# Antibody Fv designs against a RelE/ParE family toxin

The starting design is an antibody Fv modelled against a type II toxin-antitoxin system RelE/ParE family toxin from Myxococcota. All structures here are computed, and every effect on binding is a prediction drawn from them, with nothing measured.

Target sequence: MKRTLRVLPDAEAELQSAAMWYEEKRRGLGIEFVAVVDRAFQSVLENPEACPVWRPDRPYRKRLLKRFPYVVFFSVDAATVEIVAVAHAKRRPGYWLDRRR

Starting design: VH: EVQLVESGPALVKPTQTLTLTCSFSGFSFRPIFNYVSWIRQPPGKALEWLALININKGSDYITYSSSLKTRLTISKDTSKSQVVLTMTNMDPVDTATYYCARYELKLDELLLGLNLWGRGTLVTVSS VL: QPVLTQPPSASGTPGQRVTISCSGSSSNFGDLYVSWYQQVPGTAPKLLIYGDNNRPSGVPDRFSGSKSATSASLAISGLQSEDEADYYCAAQENGFFGSMVFGGGTKLTVL

Folding the sequences together gives this model.
Amino acid sequence: MKRTLRVLPDAEAELQSAAMWYEEKRRGLGIEFVAVVDRAFQSVLENPEACPVWRPDRPYRKRLLKRFPYVVFFSVDAATVEIVAVAHAKRRPGYWLDRRR
Amino acid sequence: EVQLVESGPALVKPTQTLTLTCSFSGFSFRPIFNYVSWIRQPPGKALEWLALININKGSDYITYSSSLKTRLTISKDTSKSQVVLTMTNMDPVDTATYYCARYELKLDELLLGLNLWGRGTLVTVSS
Amino acid sequence: QPVLTQPPSASGTPGQRVTISCSGSSSNFGDLYVSWYQQVPGTAPKLLIYGDNNRPSGVPDRFSGSKSATSASLAISGLQSEDEADYYCAAQENGFFGSMVFGGGTKLTVL
């Protein structure tokens, strides 16, 4: 059975805010950002175990985005890939850990 | 293969609340940036955008027409593949064909538009 | 919120080129993305142009769009009788996640 992709509300908000920020910098850049994120989400959904574990003691994996200084953090179980953050690389590591409450 | 179908009452009395349902089918699951929008068109008049909601599981991202915001509520039931619009305090000027349409960002085409429309449903508000 | 102004009508003869304008009232119109819709009377609108100047699959290349800081244009070359329809421009507010505004529409008559 294929896994479902679920994006947490805060991760979706981060994605939208970043896309709008890039679009204000240069027309079309936010669309390019969305394209890179969507490709990353599909790649993660297709083969989540190919992505490195973020930390050995935490059940999260990471996927670096091409071209943009962002990292996708997610968890995976038998049924679901859950995107917990679309994080700027300079944000405090693990700031998103409280989201899965 | 992808379809949207509007349903709801053809006739509504003034002051009543209108409830419209958009049923969508044939959609492949997409993680984000997949929306349903409602648009109306009074007979012989211009298109007017009403509201937008994402159809992904999880969070609701909702935007309303600023002029009609106090009268509109949009929601989704992803288990039924449905979007629901309610509009309160209907008036004869609200007589229109109501459409639901898909708005998406499609990466391989950079699509930024209402790329798939339902057939529309005429709602008459009789005095 | 931007106001999009279109001429109420346009006309041409088969084989000619017709241009339909869409003027934006807001100072940020140049930053907005414009789409165009064709509506044959009695039917739902159909997306014709998106992202200012892109055609979806299945739309003939005789339809083209252009955009400036204050206006957008739809051009139809090689006009055909089946092009007789209403044409609407639309724009997203605040980039591409905000609300949408439609122009008043242009009725194109093919003589």
């Amino acid at each position: 059975m294929k896994r479902t992709l679920r994006v947490l509300p805060d991760a979706e908000a981060e994605l939208q805010s970043a896309a709008m920020w890039y679009e204000e910098k240069r027309r079309g850049l936010g669309i390019e950002f969305v394209a890179v994120v969507d490709r990353a989400f599909q790649s993660v959904l297709e083969n989540p175990e190919a992505c490195p574990v973020w930390r050995p003691d935490r059940p999260y994996r990471k996927r670096l985005l091409k071209r943009f200084p962002y990292v996708v953090f997610f968890s995976v179980d038998a049924a679901t890939v859950e995107i917990v953050a679309v994080a700027h690389a300079k944000r405090r590591p693990g700031y998103w850990l409280d989201r899965r409450r | 293969e992808v379809q949207l179908v509007e349903s709801g009452p053809a006739l509504v009395k003034p002051t009543q609340t209108l409830t419209l349902t958009c049923s969508f089918s044939g959609f492949s699951f997409r993680p984000i940036f997949n929306y349903v929008s409602w648009i109306r068109q009074p007979p012989g008049k211009a298109l007017e955008w009403l509201a937008l909601i994402n159809i992904n599981k999880g969070s609701d991202y909702i935007t309303y027409s600023s002029s009609l915001k106090t009268r509109l509520t949009i929601s989704k039931d992803t288990s039924k593949s449905q979007v629901v619009l309610t509009m309160t305090n209907m008036d004869p000027v609200d007589t229109a064909t109501y459409y639901c349409a898909r708005y998406e960002l499609k990466l391989d085409e950079l699509l930024l538009g209402l790329n798939l429309w339902g057939r529309g449903t005429l709602v008459t508000v009789s005095s | 919120q931007p106001v999009l102004t279109q001429p109420p009508s346009a006309s041409g003869t088969p084989g000619q080129r017709v241009t339909i304008s869409c003027s934006g009232s807001s100072s940020n119109f140049g930053d907005l993305y414009v789409s165009w819709y064709q509506q044959v009377p009695g039917t739902a609108p159909k997306l014709l142009i998106y992202g200012d100047n892109n055609r979806p699959s299945g739309v003939p290349d005789r339809f083209s769009g252009s955009k400036s800081a204050t206006s957008a244009s739809l051009a139809i070359s090689g006009l055909q009788s089946e092009d007789e329809a209403d044409y609407y421009c639309a724009a997203q507010e605040n980039g591409f996640f905000g609300s949408m505004v439609f122009g008043g529409g242009t009725k194109l008559t093919v003589l």

Numbering runs sequentially along each chain rather than following an antibody scheme.

The Fv sits across a helical face of the target. Heavy-chain CDR-H1 lies against target Leu5, Leu15, Gln16, Val34 and Phe41, while CDR-H3 leucines cover target Ile31, Val34 and Asp38. The light chain meets the target between Gln16 and Ile31, including the loop bearing Arg27. Each design is built on, and compared with, the current lead, initially this Fv.

## Heavy-chain F33V and L112H, light-chain F96T

Heavy-chain Phe33 rests on target Leu15, Gln16 and Val34, and heavy-chain Leu112 on Ile31. Light-chain Phe96 covers target Ala19, Glu23, Gly30 and Ile31. For this variant, binding probably deteriorates, and it is dropped. No reliable pose emerges, plausibly because three hydrophobic side chains become smaller or more polar together.

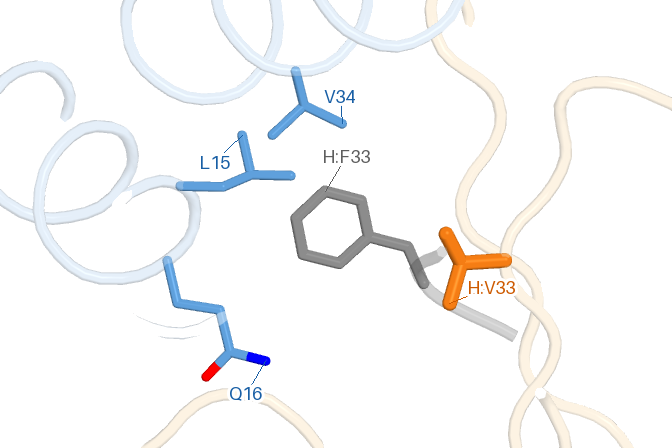
Heavy-chain F33V overlaid on the earlier pose by target Leu15, Gln16 and Val34, with the old side chain gray, the new one orange and target residues blue. These views use one predicted model apiece and draw its polar contacts as dashes; only those that persist from model to model count as bonds in the text.

## Heavy-chain F29L

Phe29, in CDR-H1, has no lasting target contact. The predicted outcome is essentially no change in affinity, so the lead stands. Leucine also stays clear of the target, which likely explains the tolerance.

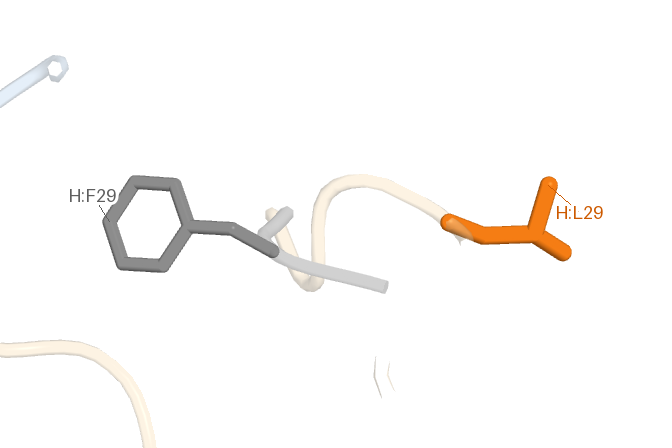
Heavy-chain F29L, with no target residue near enough to draw.

## Light-chain Y33G

Tyr33, in CDR-L1, lies against target Glu23, Arg27 and Ile31 and hydrogen-bonds to Glu23 and the Gly28 backbone. Introducing Y33G lowers predicted affinity, and it is discarded. The model finds no convincing pose, presumably because glycine leaves nothing to cover that surface.

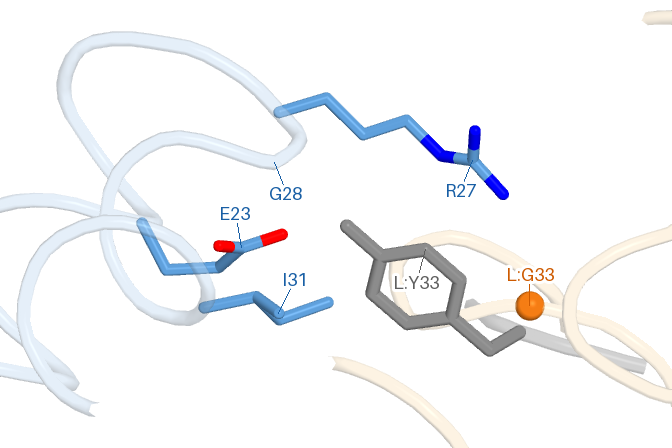
Light-chain Y33G overlaid on the earlier pose by target Glu23, Arg27, Gly28 and Ile31.

## Light-chain F96Q

The Phe96 ring, in CDR-L3, spans target Ala19, Glu23, Gly30 and Ile31. For the F96Q variant, binding probably weakens, so phenylalanine stays. The pose becomes uncertain, suggesting that a flexible, polar amide suits this largely nonpolar patch poorly.

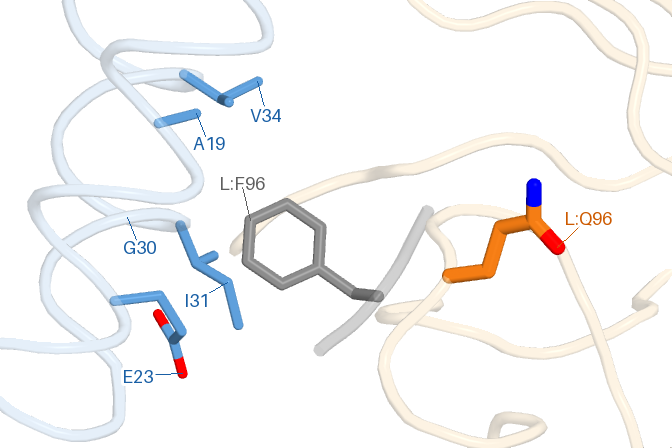
Light-chain F96Q overlaid on the earlier pose by target Ala19, Glu23, Gly30, Ile31 and Val34.

## Light-chain D31R

Asp31, in CDR-L1, only grazes target Arg27. The predicted outcome is a gain of affinity, making this the current lead. Arg31 hydrogen-bonds to target Arg27 through its backbone, while heavy-chain Ile32 leaves target Phe41. A positive charge may also suit the nearby target Glu23 and Glu24, although no salt bridge appears.

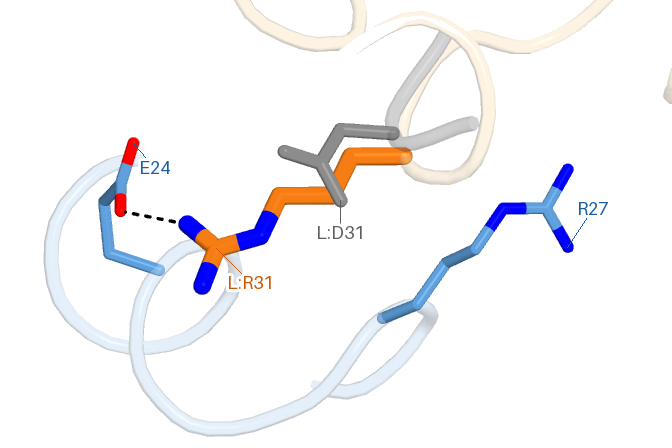
Light-chain D31R with target Glu24 and Arg27.

## Heavy-chain D60N and L107R, light-chain F97P

Heavy-chain Asp60 has no stable contact, and heavy-chain Leu107 meets target Val34, Ala35 and Asp38. Light-chain Phe97 covers target Gln16, Ala19 and Met20. Introducing these replacements raises predicted affinity, and all are carried forward.

Asn60 and Pro97 make no lasting contact, while Arg107 lies against the like-charged target Arg39, so local contacts do not explain the gain. The pose shifts, bringing CDR-H1 onto target Asp38, Phe41 and Gln42, which may contribute.

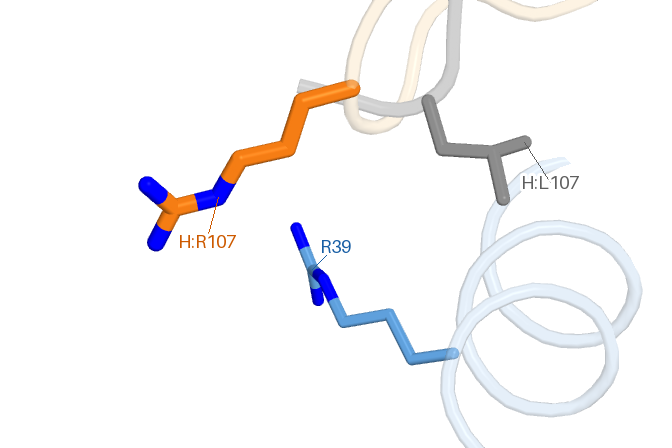
Heavy-chain L107R with target Arg39.

## Heavy-chain G58I and L112I

Gly58, in CDR-H2, brushes target Arg6 and Val7, and Leu112 now lacks a steady contact. For this variant, binding probably deteriorates sharply, and it is dropped. Ile58 reaches target Arg6, Leu8 and Pro9, and Ile112 reaches Ile31, but heavy-chain Ser59 loses its hydrogen bonds to the target Val7 backbone. A branched side chain replacing glycine may disturb the loop's fit against that strand.

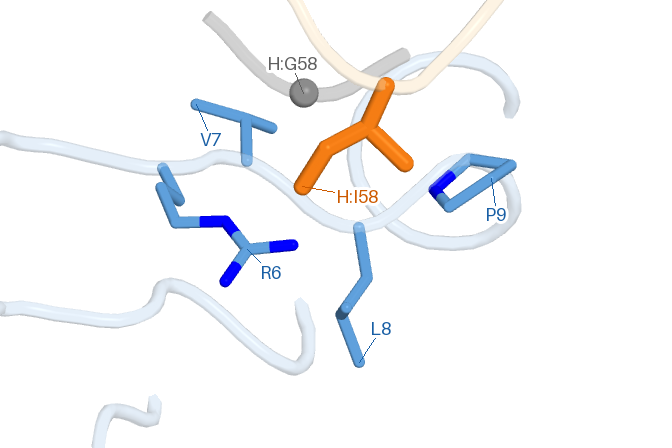
Heavy-chain G58I with target Arg6, Val7, Leu8 and Pro9.

## Heavy-chain S59E and D108F, light-chain Y33V

Heavy-chain Ser59 bonds to the target Val7 backbone and touches Pro9, while heavy-chain Asp108 skims target Ile31, Ala35 and Arg39. Light-chain Tyr33 retains its contacts around target Glu23. The predicted outcome is a large loss of affinity, leaving the lead unchanged. No dependable pose forms. Losing the tyrosine ring is a likely factor, as with Y33G, though the other replacements may contribute.

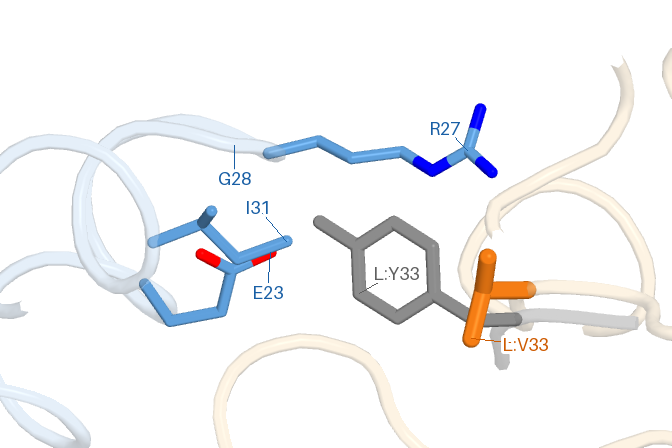
Light-chain Y33V with target Glu23, Arg27, Gly28 and Ile31.

## Heavy-chain K57P and L110Y, light-chain G95P

Heavy-chain Lys57 grazes the target from Thr4 to Val7, and heavy-chain Leu110 rests on target Ile31, Val34 and Ala35. Light-chain Gly95 brushes target Gln16 and Met20. Introducing the three raises predicted affinity, giving a new lead.

Pro95 sits on target Ala19, Glu23, Gly30 and Ile31, Tyr110 keeps Ile31 and Ala35, and Pro57 just reaches Arg6. Heavy-chain Asn54 gains a hydrogen bond to target Glu12 as heavy-chain Ser59 releases Val7, so that strand pairing appears dispensable here. Added packing and stiffer loops may both help.

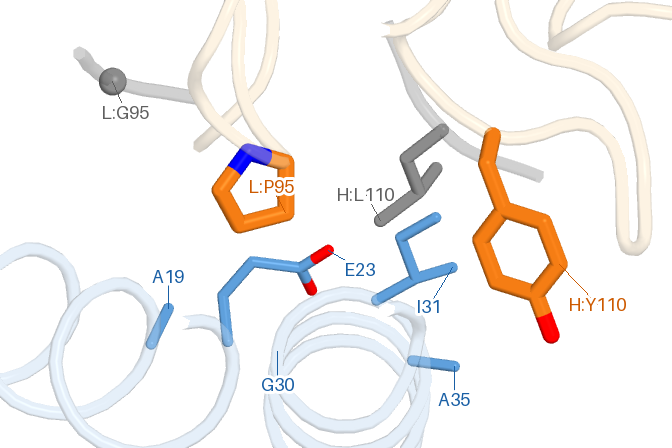
Light-chain G95P and heavy-chain L110Y with target Ala19, Glu23, Gly30, Ile31 and Ala35.

## Heavy-chain N56S, light-chain P97T

Neither heavy-chain Asn56 nor light-chain Pro97 holds a steady contact. For this variant, binding probably improves, and it becomes the current lead. Ser56 hydrogen-bonds to target Glu12, as does the heavy-chain Phe33 backbone, and Thr97 meets target Met20. CDR-H1 trades target Asp38, Phe41 and Gln42 for Leu15 and Gln16. Surrounding the Glu12 carboxylate with donors plausibly helps, though neither replacement is tested alone.

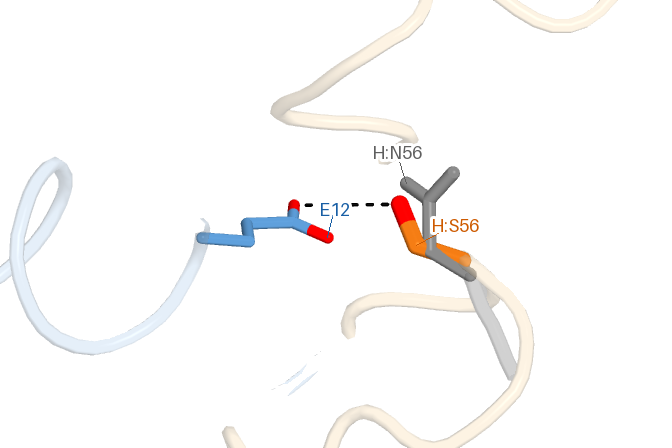
Heavy-chain N56S with target Glu12.

## Heavy-chain I32L, light-chain S99K

Heavy-chain Ile32 touches target Val7, Glu12 and Leu15, while light-chain Ser99 has no stable contact. The predicted outcome is little change in affinity, and the pair is not kept. Leu32 retains target Glu12 and Leu15, apparently a sufficient substitute here, and Lys99 stays off the interface.

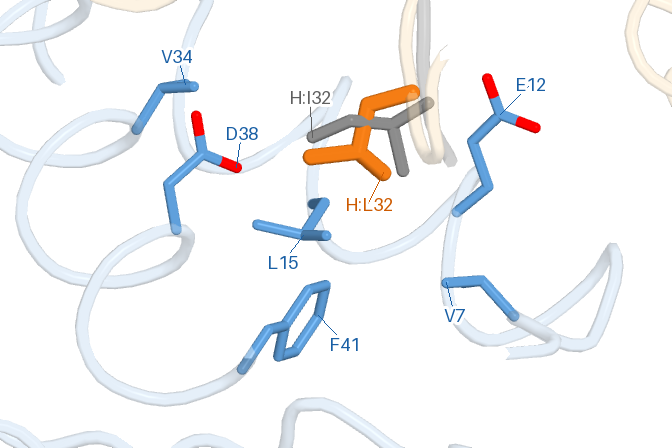
Heavy-chain I32L with target Val7, Glu12, Leu15, Val34, Asp38 and Phe41.

## Heavy-chain R30D and E109N, light-chain E93G

Heavy-chain Arg30 and Glu109 lack steady contacts, and light-chain Glu93 sits near the like-charged target Glu24. Introducing these replacements lowers predicted affinity, so the lead stands. No new residue engages the target. The charge clash disappears, but so do the heavy-chain Phe33 bond to target Glu12 and heavy-chain Tyr110 packing on Val34, suggesting an indirect effect on loop shape.

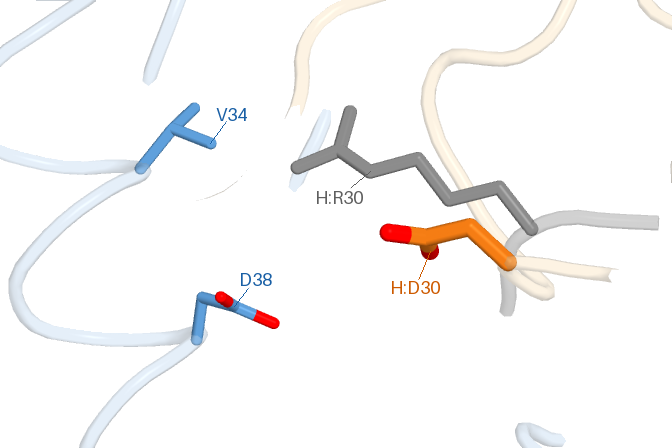
Heavy-chain R30D with target Val34 and Asp38.

## Heavy-chain I32L, E104R and D108E

Ile32 lies on target Val7, Glu12 and Leu15, while Glu104 and Asp108 make no lasting contact. For this variant, binding probably weakens, and it is set aside. Leu32 moves to target Leu15, Asp38 and Phe41, and heavy-chain Phe33 loses its bond to Glu12. Since I32L was tolerated earlier, the CDR-H3 replacements may be responsible, although neither settles on the target.

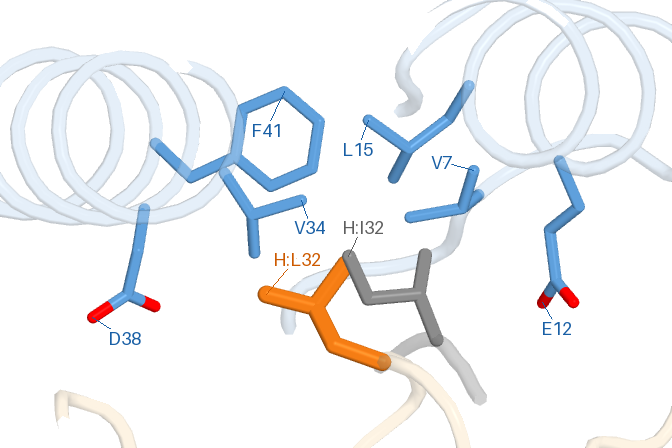
Heavy-chain I32L with target Val7, Glu12, Leu15, Val34, Asp38 and Phe41.

## Heavy-chain Y35F and S56F

Tyr35 hydrogen-bonds to target Gln16, and Ser56 to target Glu12. The predicted outcome is a loss of affinity, so both are retained. Phe35 only skims Gln16, while Phe56 leans on target Val7 and Glu12. The added packing seemingly cannot compensate for removing hydroxyls that pair with polar side chains.

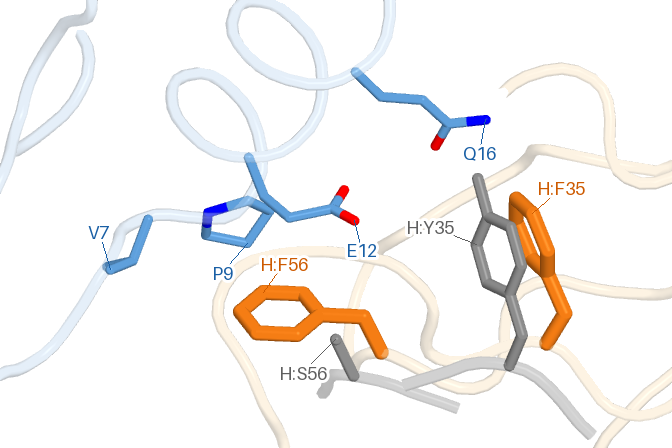
Heavy-chain S56F and Y35F with target Val7, Pro9, Glu12 and Gln16.

## Heavy-chain Y110I, light-chain Y33F

Heavy-chain Tyr110 now touches target Val34 and hydrogen-bonds to Asp38. Light-chain Tyr33 still packs and hydrogen-bonds around target Glu23 and Gly28. Introducing the pair keeps predicted affinity about level, and the lead is unchanged. Ile110 loses contact, while light-chain Phe33 preserves the packing on target Glu23, Arg27 and Ile31. The ring thus seems more important than its hydroxyl, though a new light-chain Gly30 backbone bond to target Arg27 may offset some loss.

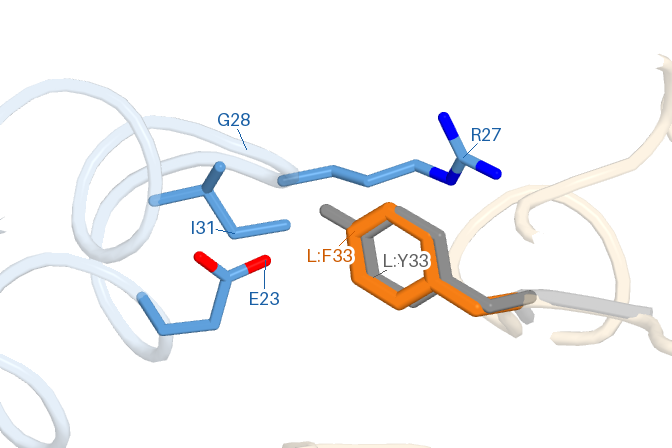
Light-chain Y33F with target Glu23, Arg27, Gly28 and Ile31.

## Light-chain R31Y, Y33S and N94K

Arg31 hydrogen-bonds to target Arg27 and the Glu23 backbone, beside the Tyr33 contacts. Asn94 bonds to the target Met20 backbone and touches Glu23. For this variant, binding probably deteriorates, and it is dropped. Tyr31 and Ser33 merely brush target Arg27, and Lys94 brushes Met20. Losing both the ring at position 33 and the surrounding hydrogen bonds likely loosens the light chain's hold.

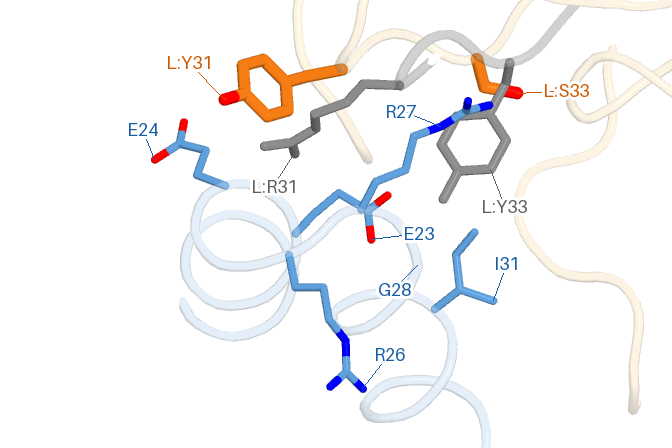
Light-chain Y33S and R31Y with target Glu23, Glu24, Arg26, Arg27, Gly28 and Ile31.

## Light-chain N94P

Asn94, in CDR-L3, contacts target Glu23 and bonds to the Met20 backbone. The predicted outcome is no appreciable change in affinity, so asparagine stays. Pro94 rests on target Met20. CDR-H1 gives up contacts with target Val7 and Glu12 as heavy-chain Pro31 reaches Asp38, Phe41 and Gln42, perhaps an even exchange.

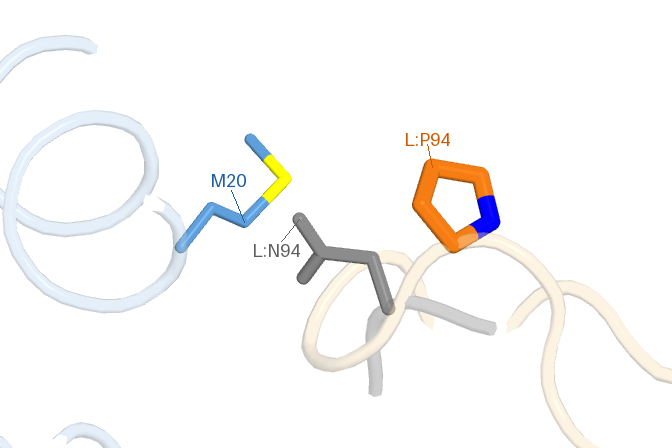
Light-chain N94P with target Met20.

## The final design

The best design is the lead produced by heavy-chain N56S and light-chain P97T. It has a confidently modelled interface and is predicted to bind far better than the start. In all, it carries heavy-chain N56S, K57P, D60N, L107R and L110Y, and light-chain D31R, G95P and F97T.

Final design: VH: EVQLVESGPALVKPTQTLTLTCSFSGFSFRPIFNYVSWIRQPPGKALEWLALINISPGSNYITYSSSLKTRLTISKDTSKSQVVLTMTNMDPVDTATYYCARYELKRDEYLLGLNLWGRGTLVTVSS VL: QPVLTQPPSASGTPGQRVTISCSGSSSNFGRLYVSWYQQVPGTAPKLLIYGDNNRPSGVPDRFSGSKSATSASLAISGLQSEDEADYYCAAQENPFTGSMVFGGGTKLTVL

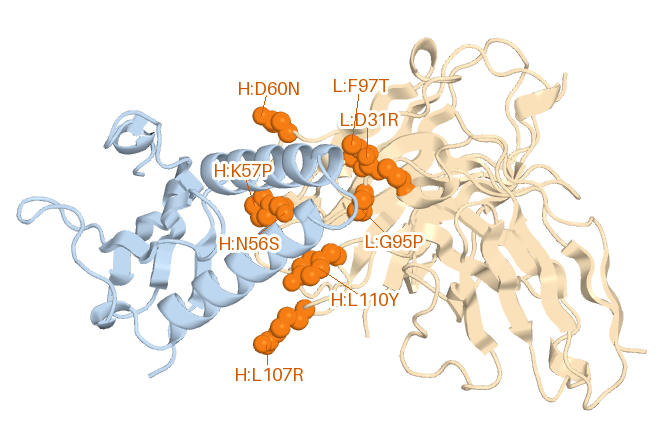
The final complex, with the target pale blue, the binder pale orange and side chains differing from the start as orange spheres.

## What this target wants from a binder

The predictions favor aromatic rings at two light-chain positions: Phe96 over target Ala19, Met20, Gly30, Ile31 and Val34, and tyrosine, or probably phenylalanine, at 33 against target Glu23, Arg27 and Ile31. Nearby, they prefer arginine to aspartate at light-chain 31, while light-chain Asp52 forms a salt bridge with target Arg27.

On the heavy chain, they favor hydrogen-bond donors. Asn54, Ser56 and the Phe33 backbone serve target Glu12, and Tyr35 serves target Gln16. Heavy-chain 32 suits an aliphatic side chain against target Leu15, and the heavy-chain Phe33 ring covers target Gln16 and Val34. Much of this evidence comes from combined replacements.

The models argue against small or polar substitutes for the light-chain rings and, less directly, against bulk at heavy-chain 56 or 58. Charge replacements in heavy-chain loops also need care, since predicted affinity can fall even when those residues make no steady contact with the target.